Mutations in a minibinder designed against a Bacteroidota dihydrofolate reductase

The target is dihydrofolate reductase from an unclassified Bacteroidota organism: MQISIIVAMGIDNVIGYKNQLLCNMPADLKHFKNLTTNHHIIMGRKTFESIGKALPNRTNIILSHSLTNNDYERDDNIVVFDNINKAIKFANKNNENELFIIGGGEIYKSAIDLADKLYITKIENNFEGDTYFPLIDYSKWKLVCESFFSRDEKNNFNYSFSLYNKITNFGRS

The starting binder is a 64-residue miniprotein: MIRESGNIFEAEFYDEETGNYEYAYVELDSFESFEEIEKFFSEEALEDLKEAWEEYQERKKEEQ

Computed backbone of the complex, before any changes:
Amino acid sequence: MQISIIVAMGIDNVIGYKNQLLCNMPADLKHFKNLTTNHHIIMGRKTFESIGKALPNRTNIILSHSLTNNDYERDDNIVVFDNINKAIKFANKNNENELFIIGGGEIYKSAIDLADKLYITKIENNFEGDTYFPLIDYSKWKLVCESFFSRDEKNNFNYSFSLYNKITNFGRS
Amino acid sequence: MIRESGNIFEAEFYDEETGNYEYAYVELDSFESFEEIEKFFSEEALEDLKEAWEEYQERKKEEQ
């Protein structure tokens, strides 16, 4: 099972401000939906509350010590765990091939060393923010896909979608 | 414009949804299946990208 992080960030790796996502850019929302649909997604409680509901056609895993599965007993696409390792085991038991970690900032910090892939949306703007993605050691990550787009009428900034694979040293088969 | 060099695919495609060109870059040997790649790119890129991926896979088999 692959463990993937997916994140959108501004120039200074800013990901949030006052418990809100920086912006809802249509191209990023479509990219996120295309990648995560029919997969397990992991998020913190604050990120779930910010979204306001479970994302459809995905298994929504919420990391919380305060919420329980009894709170969502009528919702088959929501499950709660109190740590990330339990969430990973659950996805693997359900034959998941690619698990997505979608934030927020504290969840990204705990997940960056576990991840096999990084899906990064870079938005070419200096957003005001108080939450940042962890420092990435790019000597451990190889760029394997990238798309770049100029701004347009629907997307106010230039943006890119990048995929990085964690480097497995020495080219050993 | 489409350019292939060994294991690298680079191309520029017109994206009808944005009204702009998509610049695409793929390192083909980093993937085990085309399904890993196809969700990442626009429909306009996928036909040529799939062809490039299949040609690379055939070339890789012949070099073994």

The site centers on a target strand running from K142 to F149, flanked by Y119, L163 and the helix bearing H31 and L35. The binder's third strand pairs with it through backbone hydrogen bonds, while binder F31 and F40 pack around target C145 and L163. All structures and effects reported here come from structure prediction rather than experiment, so real binding may differ. Each mutant is built on and compared with the reference, the best design up to that point. Mutations always refer to the binder.

F41L changes a loop residue that packs on target C145. The mutant is predicted to bind better and becomes the reference. L41 only grazes target S147, but binder Y21 now packs on target F148 and hydrogen bonds to S150. The gain may come from this extended strand pairing, despite a lost salt bridge between binder E17 and target K30.

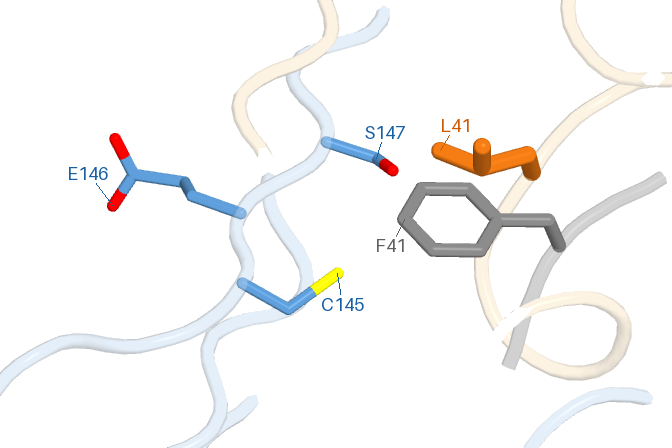
F41L near target C145, E146 and S147, with the old side chain gray, the new one orange and target residues blue. Dashes in these pictures mark polar contacts in a single prediction; only those that persist from model to model count as bonds in the text.

N20Q lengthens a strand residue in marginal contact with target S150, R151 and D152. Predicted binding is essentially unchanged. Q20 packs on target F149 and hydrogen bonds to S150, D152 and Y159, but such peripheral bonds may merely replace bonds to water.

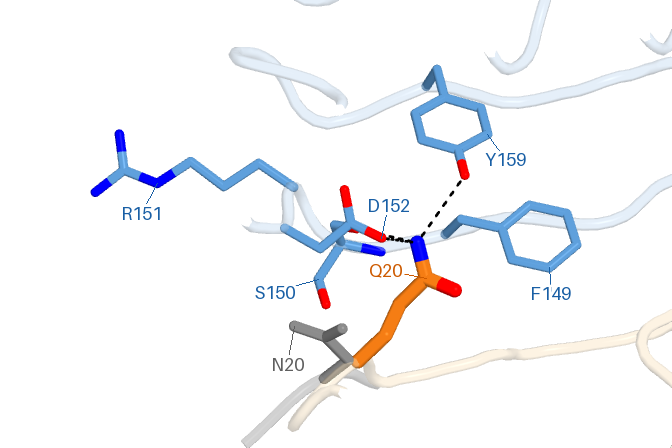
N20Q with target F149, S150, R151, D152 and Y159.

K39P, S42N and K61A alter a first-helix residue resting on target L35, a loop residue skimming F149, and a second-helix residue with no lasting target contact. The calculation disfavors the combination. P39 keeps the L35 contact and adds a backbone hydrogen bond to target H31, but binder Y21 loses its hold on target F148 and S150, which may explain the decline.

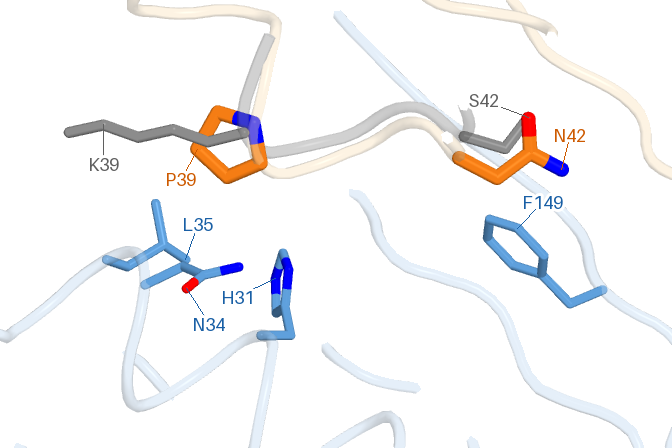
K39P and S42N with target H31, N34, L35 and F149.

V26I, E27R and F40I come next. V26 lies lightly against target V144 and C145, E27 forms a salt bridge with K142, and F40 packs on H31, Y119, C145 and L163. This mutant is predicted to bind worse. R27 places a positive charge beside target K142, and I40 retains only the C145 contact, so repulsion and lost packing are both plausible causes.

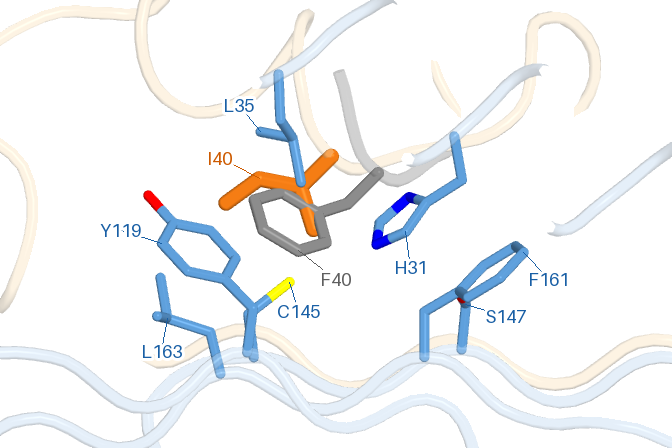
F40I with target H31, L35, Y119, C145, S147, F161 and L163.

E22M, A24G and S30Q replace a strand residue packed on target F149, another barely reaching E146 and S147, and a loop residue against V144. The calculation registers little difference. Each replacement keeps its predecessor's contacts, suggesting some tolerance at these positions.

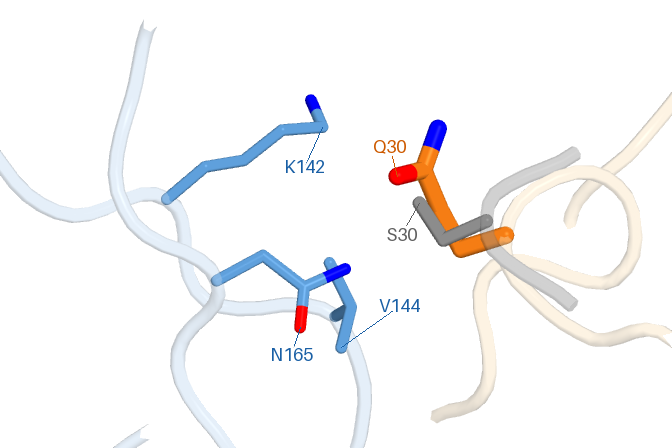
S30Q with target K142, V144 and N165.

V26W puts a large ring where valine brushes target V144 and C145. It is strongly disfavored by the calculation, and no reliable complex emerges. Tryptophan probably lacks room here, either against the target or within the binder.

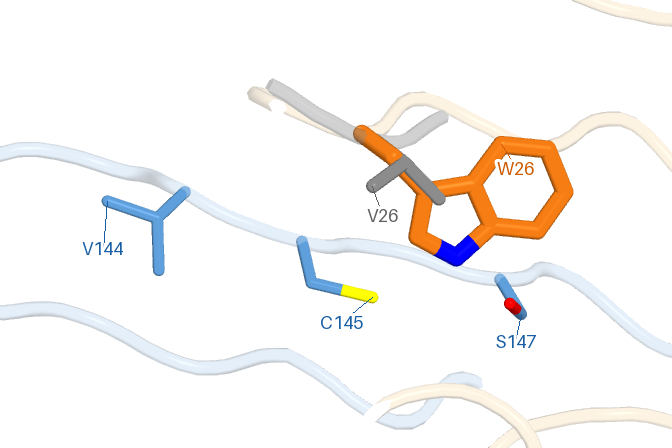
V26W with target V144, C145 and S147.

A24S, Y25P and S30K affect the light contact with target E146 and S147, a tyrosine that packs on L143 and pairs with the E146 backbone, and the loop contact with V144. The mutant is predicted to bind much worse, and its placement is uncertain. Proline lacks the amide hydrogen used in strand pairing, making Y25P the likeliest cause, although it is not tested alone.

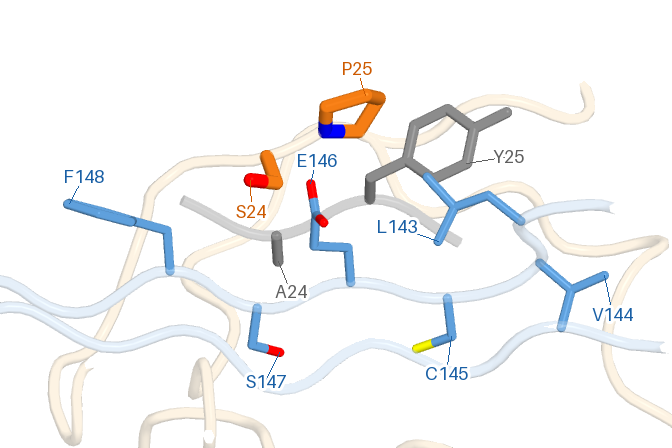
Y25P and A24S, laid onto the reference pose, with target L143 through F148.

F40Q substitutes a polar side chain for the ring lying on target H31, Y119, C145 and L163. Predicted binding stays about level. Q40 loses the H31 contact but keeps the others, along with a backbone hydrogen bond to target S147, so an aromatic ring appears dispensable.

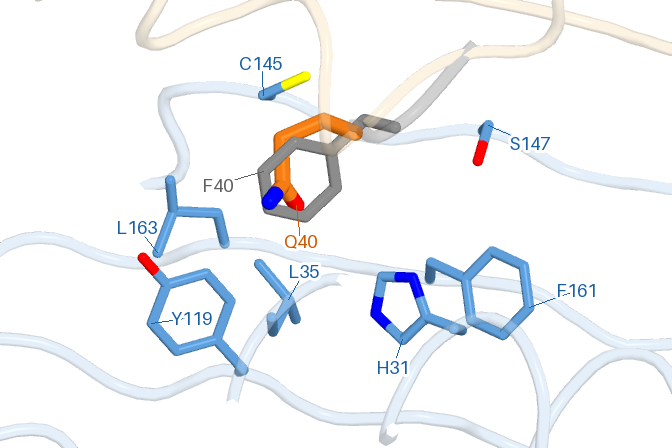
F40Q with target H31, L35, Y119, C145, S147, F161 and L163.

Y21S, E22V and F40L change the tyrosine engaging target F148 and S150, its neighbor on F149, and the ring beside Y119 and L163. Together they are disfavored by the calculation. S21 loses the packing and hydrogen bonds, while L40 gives up target H31 and L163 and picks up L35. Either loss could contribute, as could V22, though it still packs on target F149.

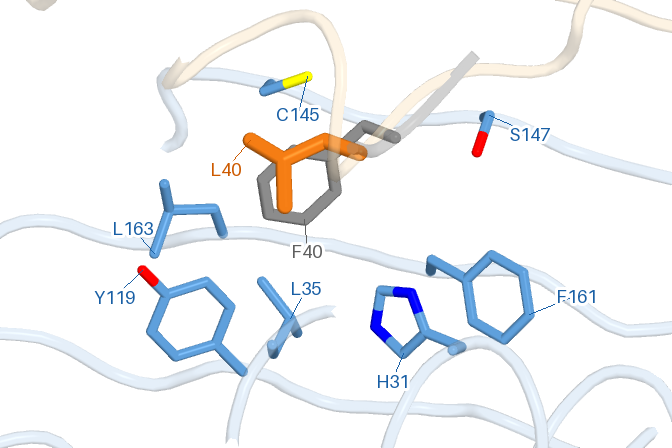
F40L with target H31, L35, Y119, C145, S147, F161 and L163.

Y21E, Y23L and V26E all fall in the third strand, at residues that pair with target S150, pair with F148 and skim V144 and C145, respectively. Much worse binding is predicted, with no dependable pose. Removing aromatic rings while adding negative charges may destabilize the strand, but the effects cannot be separated.

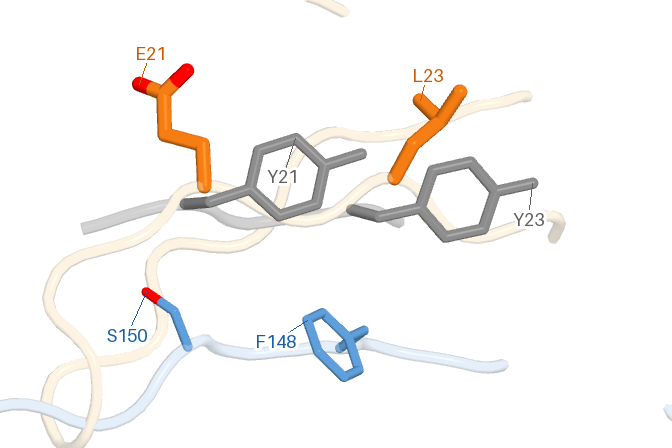
Y23L and Y21E, laid onto the reference pose, with target F148 and S150.

Y23F, A24S and K39R modify the backbone partner of target F148, the alanine near S147 and the lysine on L35. The calculation neither favors nor disfavors them. F23 preserves the pairing, S24 hydrogen bonds to target S147, and R39 trades L35 for a salt bridge with E98. Added polar contacts again bring no net predicted gain.

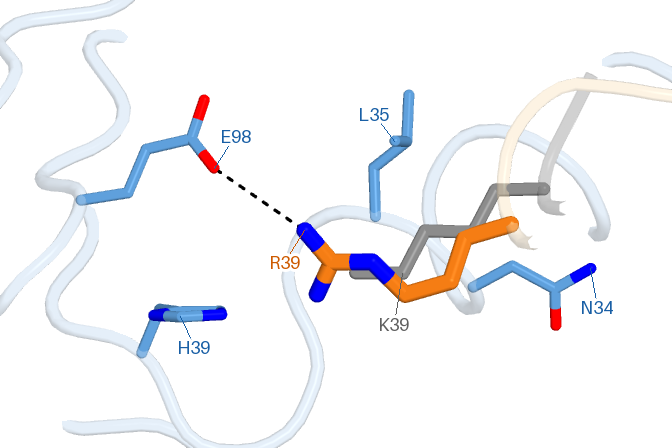
K39R with target N34, L35, H39 and E98.

E22D shortens the glutamate that packs on target F149. The mutant is predicted to bind worse. D22 keeps that contact and hydrogen bonds to the target S150 backbone, but binder Y21 loses its F148 packing and its backbone pairing with S150. The end of the strand seems to shift.

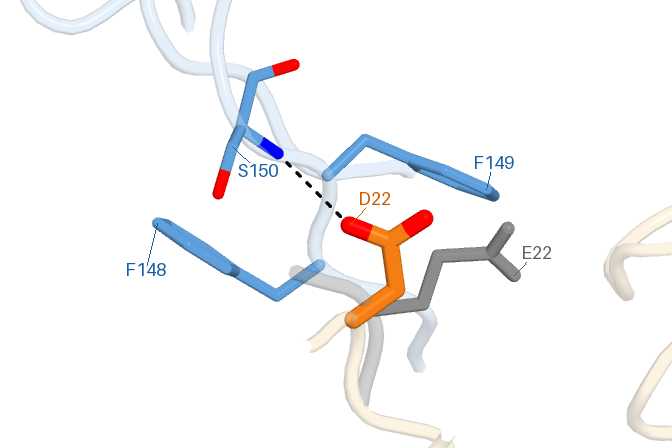
E22D with target F148, F149 and S150.

E22Q removes the charge from the same F149 contact while preserving length. This too is disfavored by the calculation. Q22 still packs on target F149, yet binder Y21 lets go of F148 and S150, again pointing to an indirect effect.

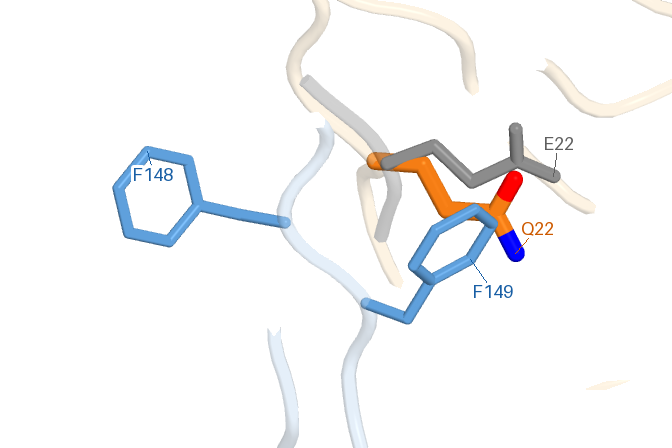
E22Q with target F148 and F149.

E22V sets a branched hydrophobic residue in place of the glutamate on target F149. Worse binding is predicted. The F149 contact persists and the Y21 contacts disappear once more. Since methionine is tolerated in an earlier combination, charge alone is unlikely to be the explanation, and the direct contacts do not reveal why glutamate is preferred.

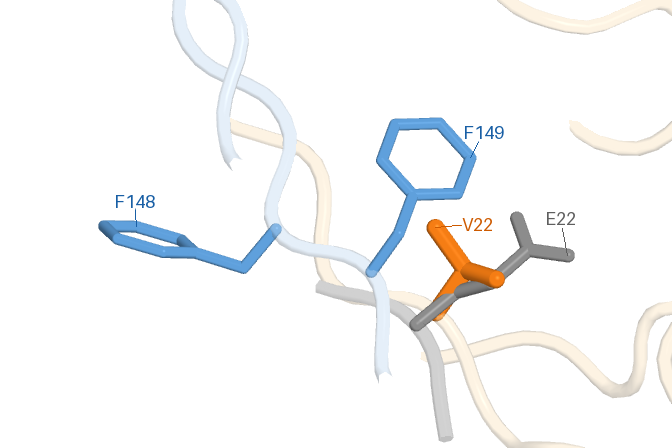
E22V with target F148 and F149.

Y21R, E36K and F40L replace the tyrosine on target F148 and S150, a helix glutamate close to K117, and the ring on Y119 and L163. The calculation strongly disfavors this mutant and cannot place it with confidence. K36 may repel target K117, compounding the removal of aromatic packing at the other positions.

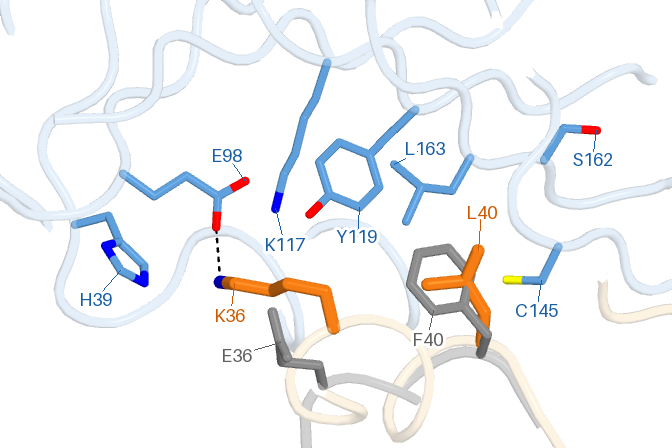
F40L and E36K with target H39, E98, K117, Y119, C145, S162 and L163.

N20D, Y21V and E22K alter consecutive residues facing target F148 through D152. The mutant is predicted to bind worse. V21 keeps the hydrogen bonds to target S150 but no longer packs on F148, while D20 and K22 retain the earlier contacts. Lost packing may matter, as may the altered charges near target R151 and D152.

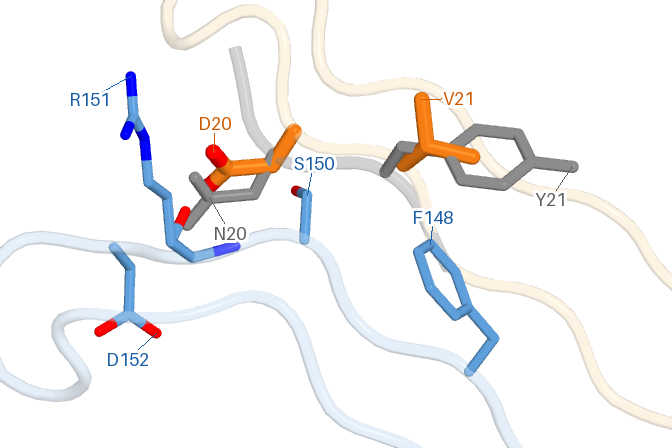
Y21V and N20D with target F148, S150, R151 and D152.

Y21F, E22Q and F40Y are conservative changes to the residues on target F148, F149 and Y119, respectively. The set is disfavored by the calculation. F21 preserves the tyrosine's contacts, and Y40 gains a hydrogen bond to target Y119 while losing H31. The contacts offer no clear explanation, though E22Q is also disfavored on its own.

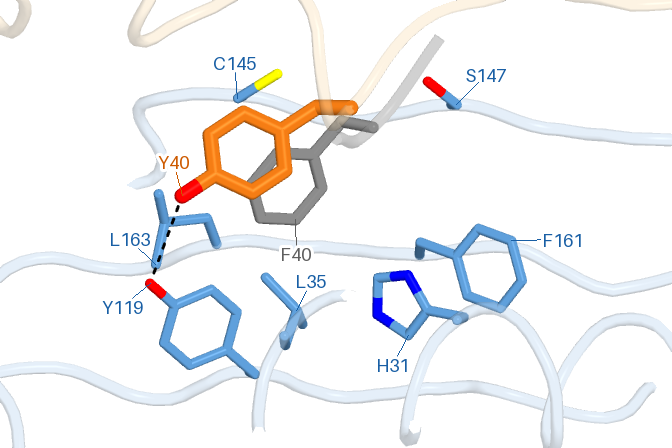
F40Y with target H31, L35, Y119, C145, S147, F161 and L163.

E27D, K39P and L41F change the salt-bridge partner of target K142, the lysine on L35 and the leucine grazing S147. This mutant is predicted to bind much better and becomes the reference. D27 keeps the salt bridge and the backbone pairing with target V144. P39 packs on target L35 and makes a backbone hydrogen bond to H31, and the restored F41 covers C145, E146 and S147. Unlike in the earlier K39P mutant, the Y21 contacts survive. Broader packing alongside an intact strand may explain the gain, but no single mutation can be credited.

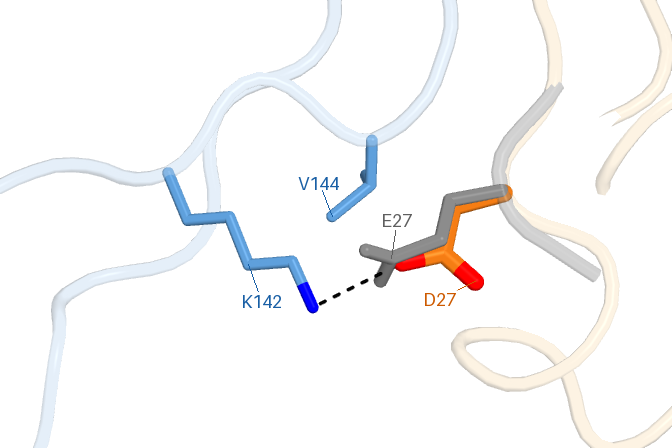
E27D with target K142 and V144.

Y25F removes the hydroxyl from a residue that packs on target L143 and V144 and pairs with E146. The predicted effect is negligible, and the reference stands. F25 keeps the pairing and extends its packing to target C145 and E146, suggesting that the hydroxyl contributes little.

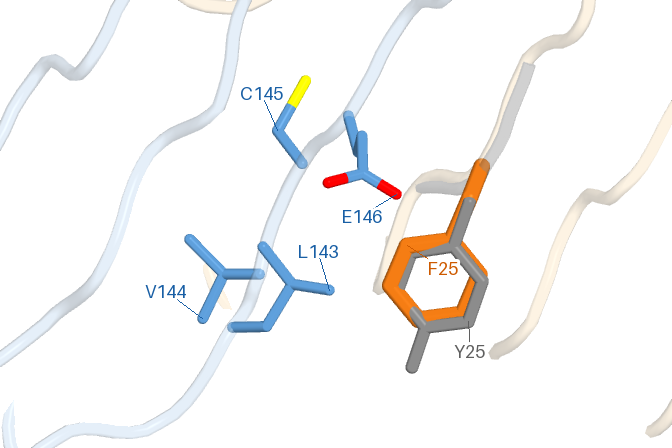
Y25F with target L143, V144, C145 and E146.

The best design overall is the E27D, K39P, L41F mutant, which has a confidently modelled interface and is predicted to bind much better than the start. Because position 41 has reverted to phenylalanine, it differs from the start only by E27D and K39P.

Its sequence is: MIRESGNIFEAEFYDEETGNYEYAYVDLDSFESFEEIEPFFSEEALEDLKEAWEEYQERKKEEQ

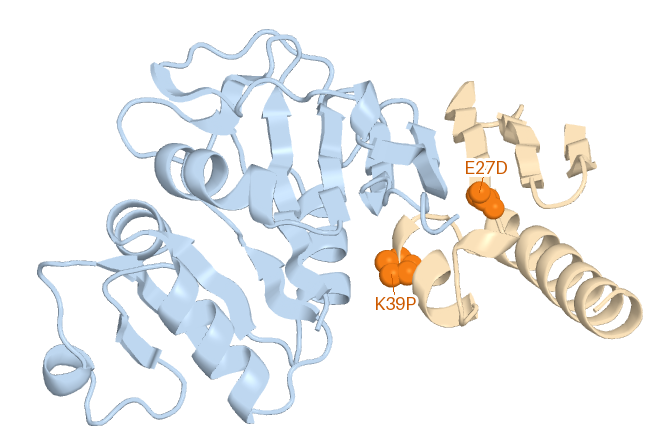
The final complex, with the target pale blue, the binder pale orange and side chains that differ from the start as orange spheres.

The predictions favor a continuous binder strand in which positions 21, 23, 25 and 27 pair with the backbone of target S150, F148, E146 and V144. Aromatic side chains suit 21, 23 and 25, glutamate suits 22, and an acidic residue at 27 complements target K142. Beside the strand, binder F31, F40 and F41 cover the surface around target C145 and L163, although glutamine is tolerated at 40. Proline at 39, against target L35, is favored in combination with D27 and F41.

The calculation argues against tryptophan at 26 and against aspartate, glutamine or valine at 22. On evidence from combined mutations only, it also argues against proline in the pairing strand, small or charged residues at 21, and positive charges facing target K117 or K142. Extra polar contacts at the rim bring little predicted benefit.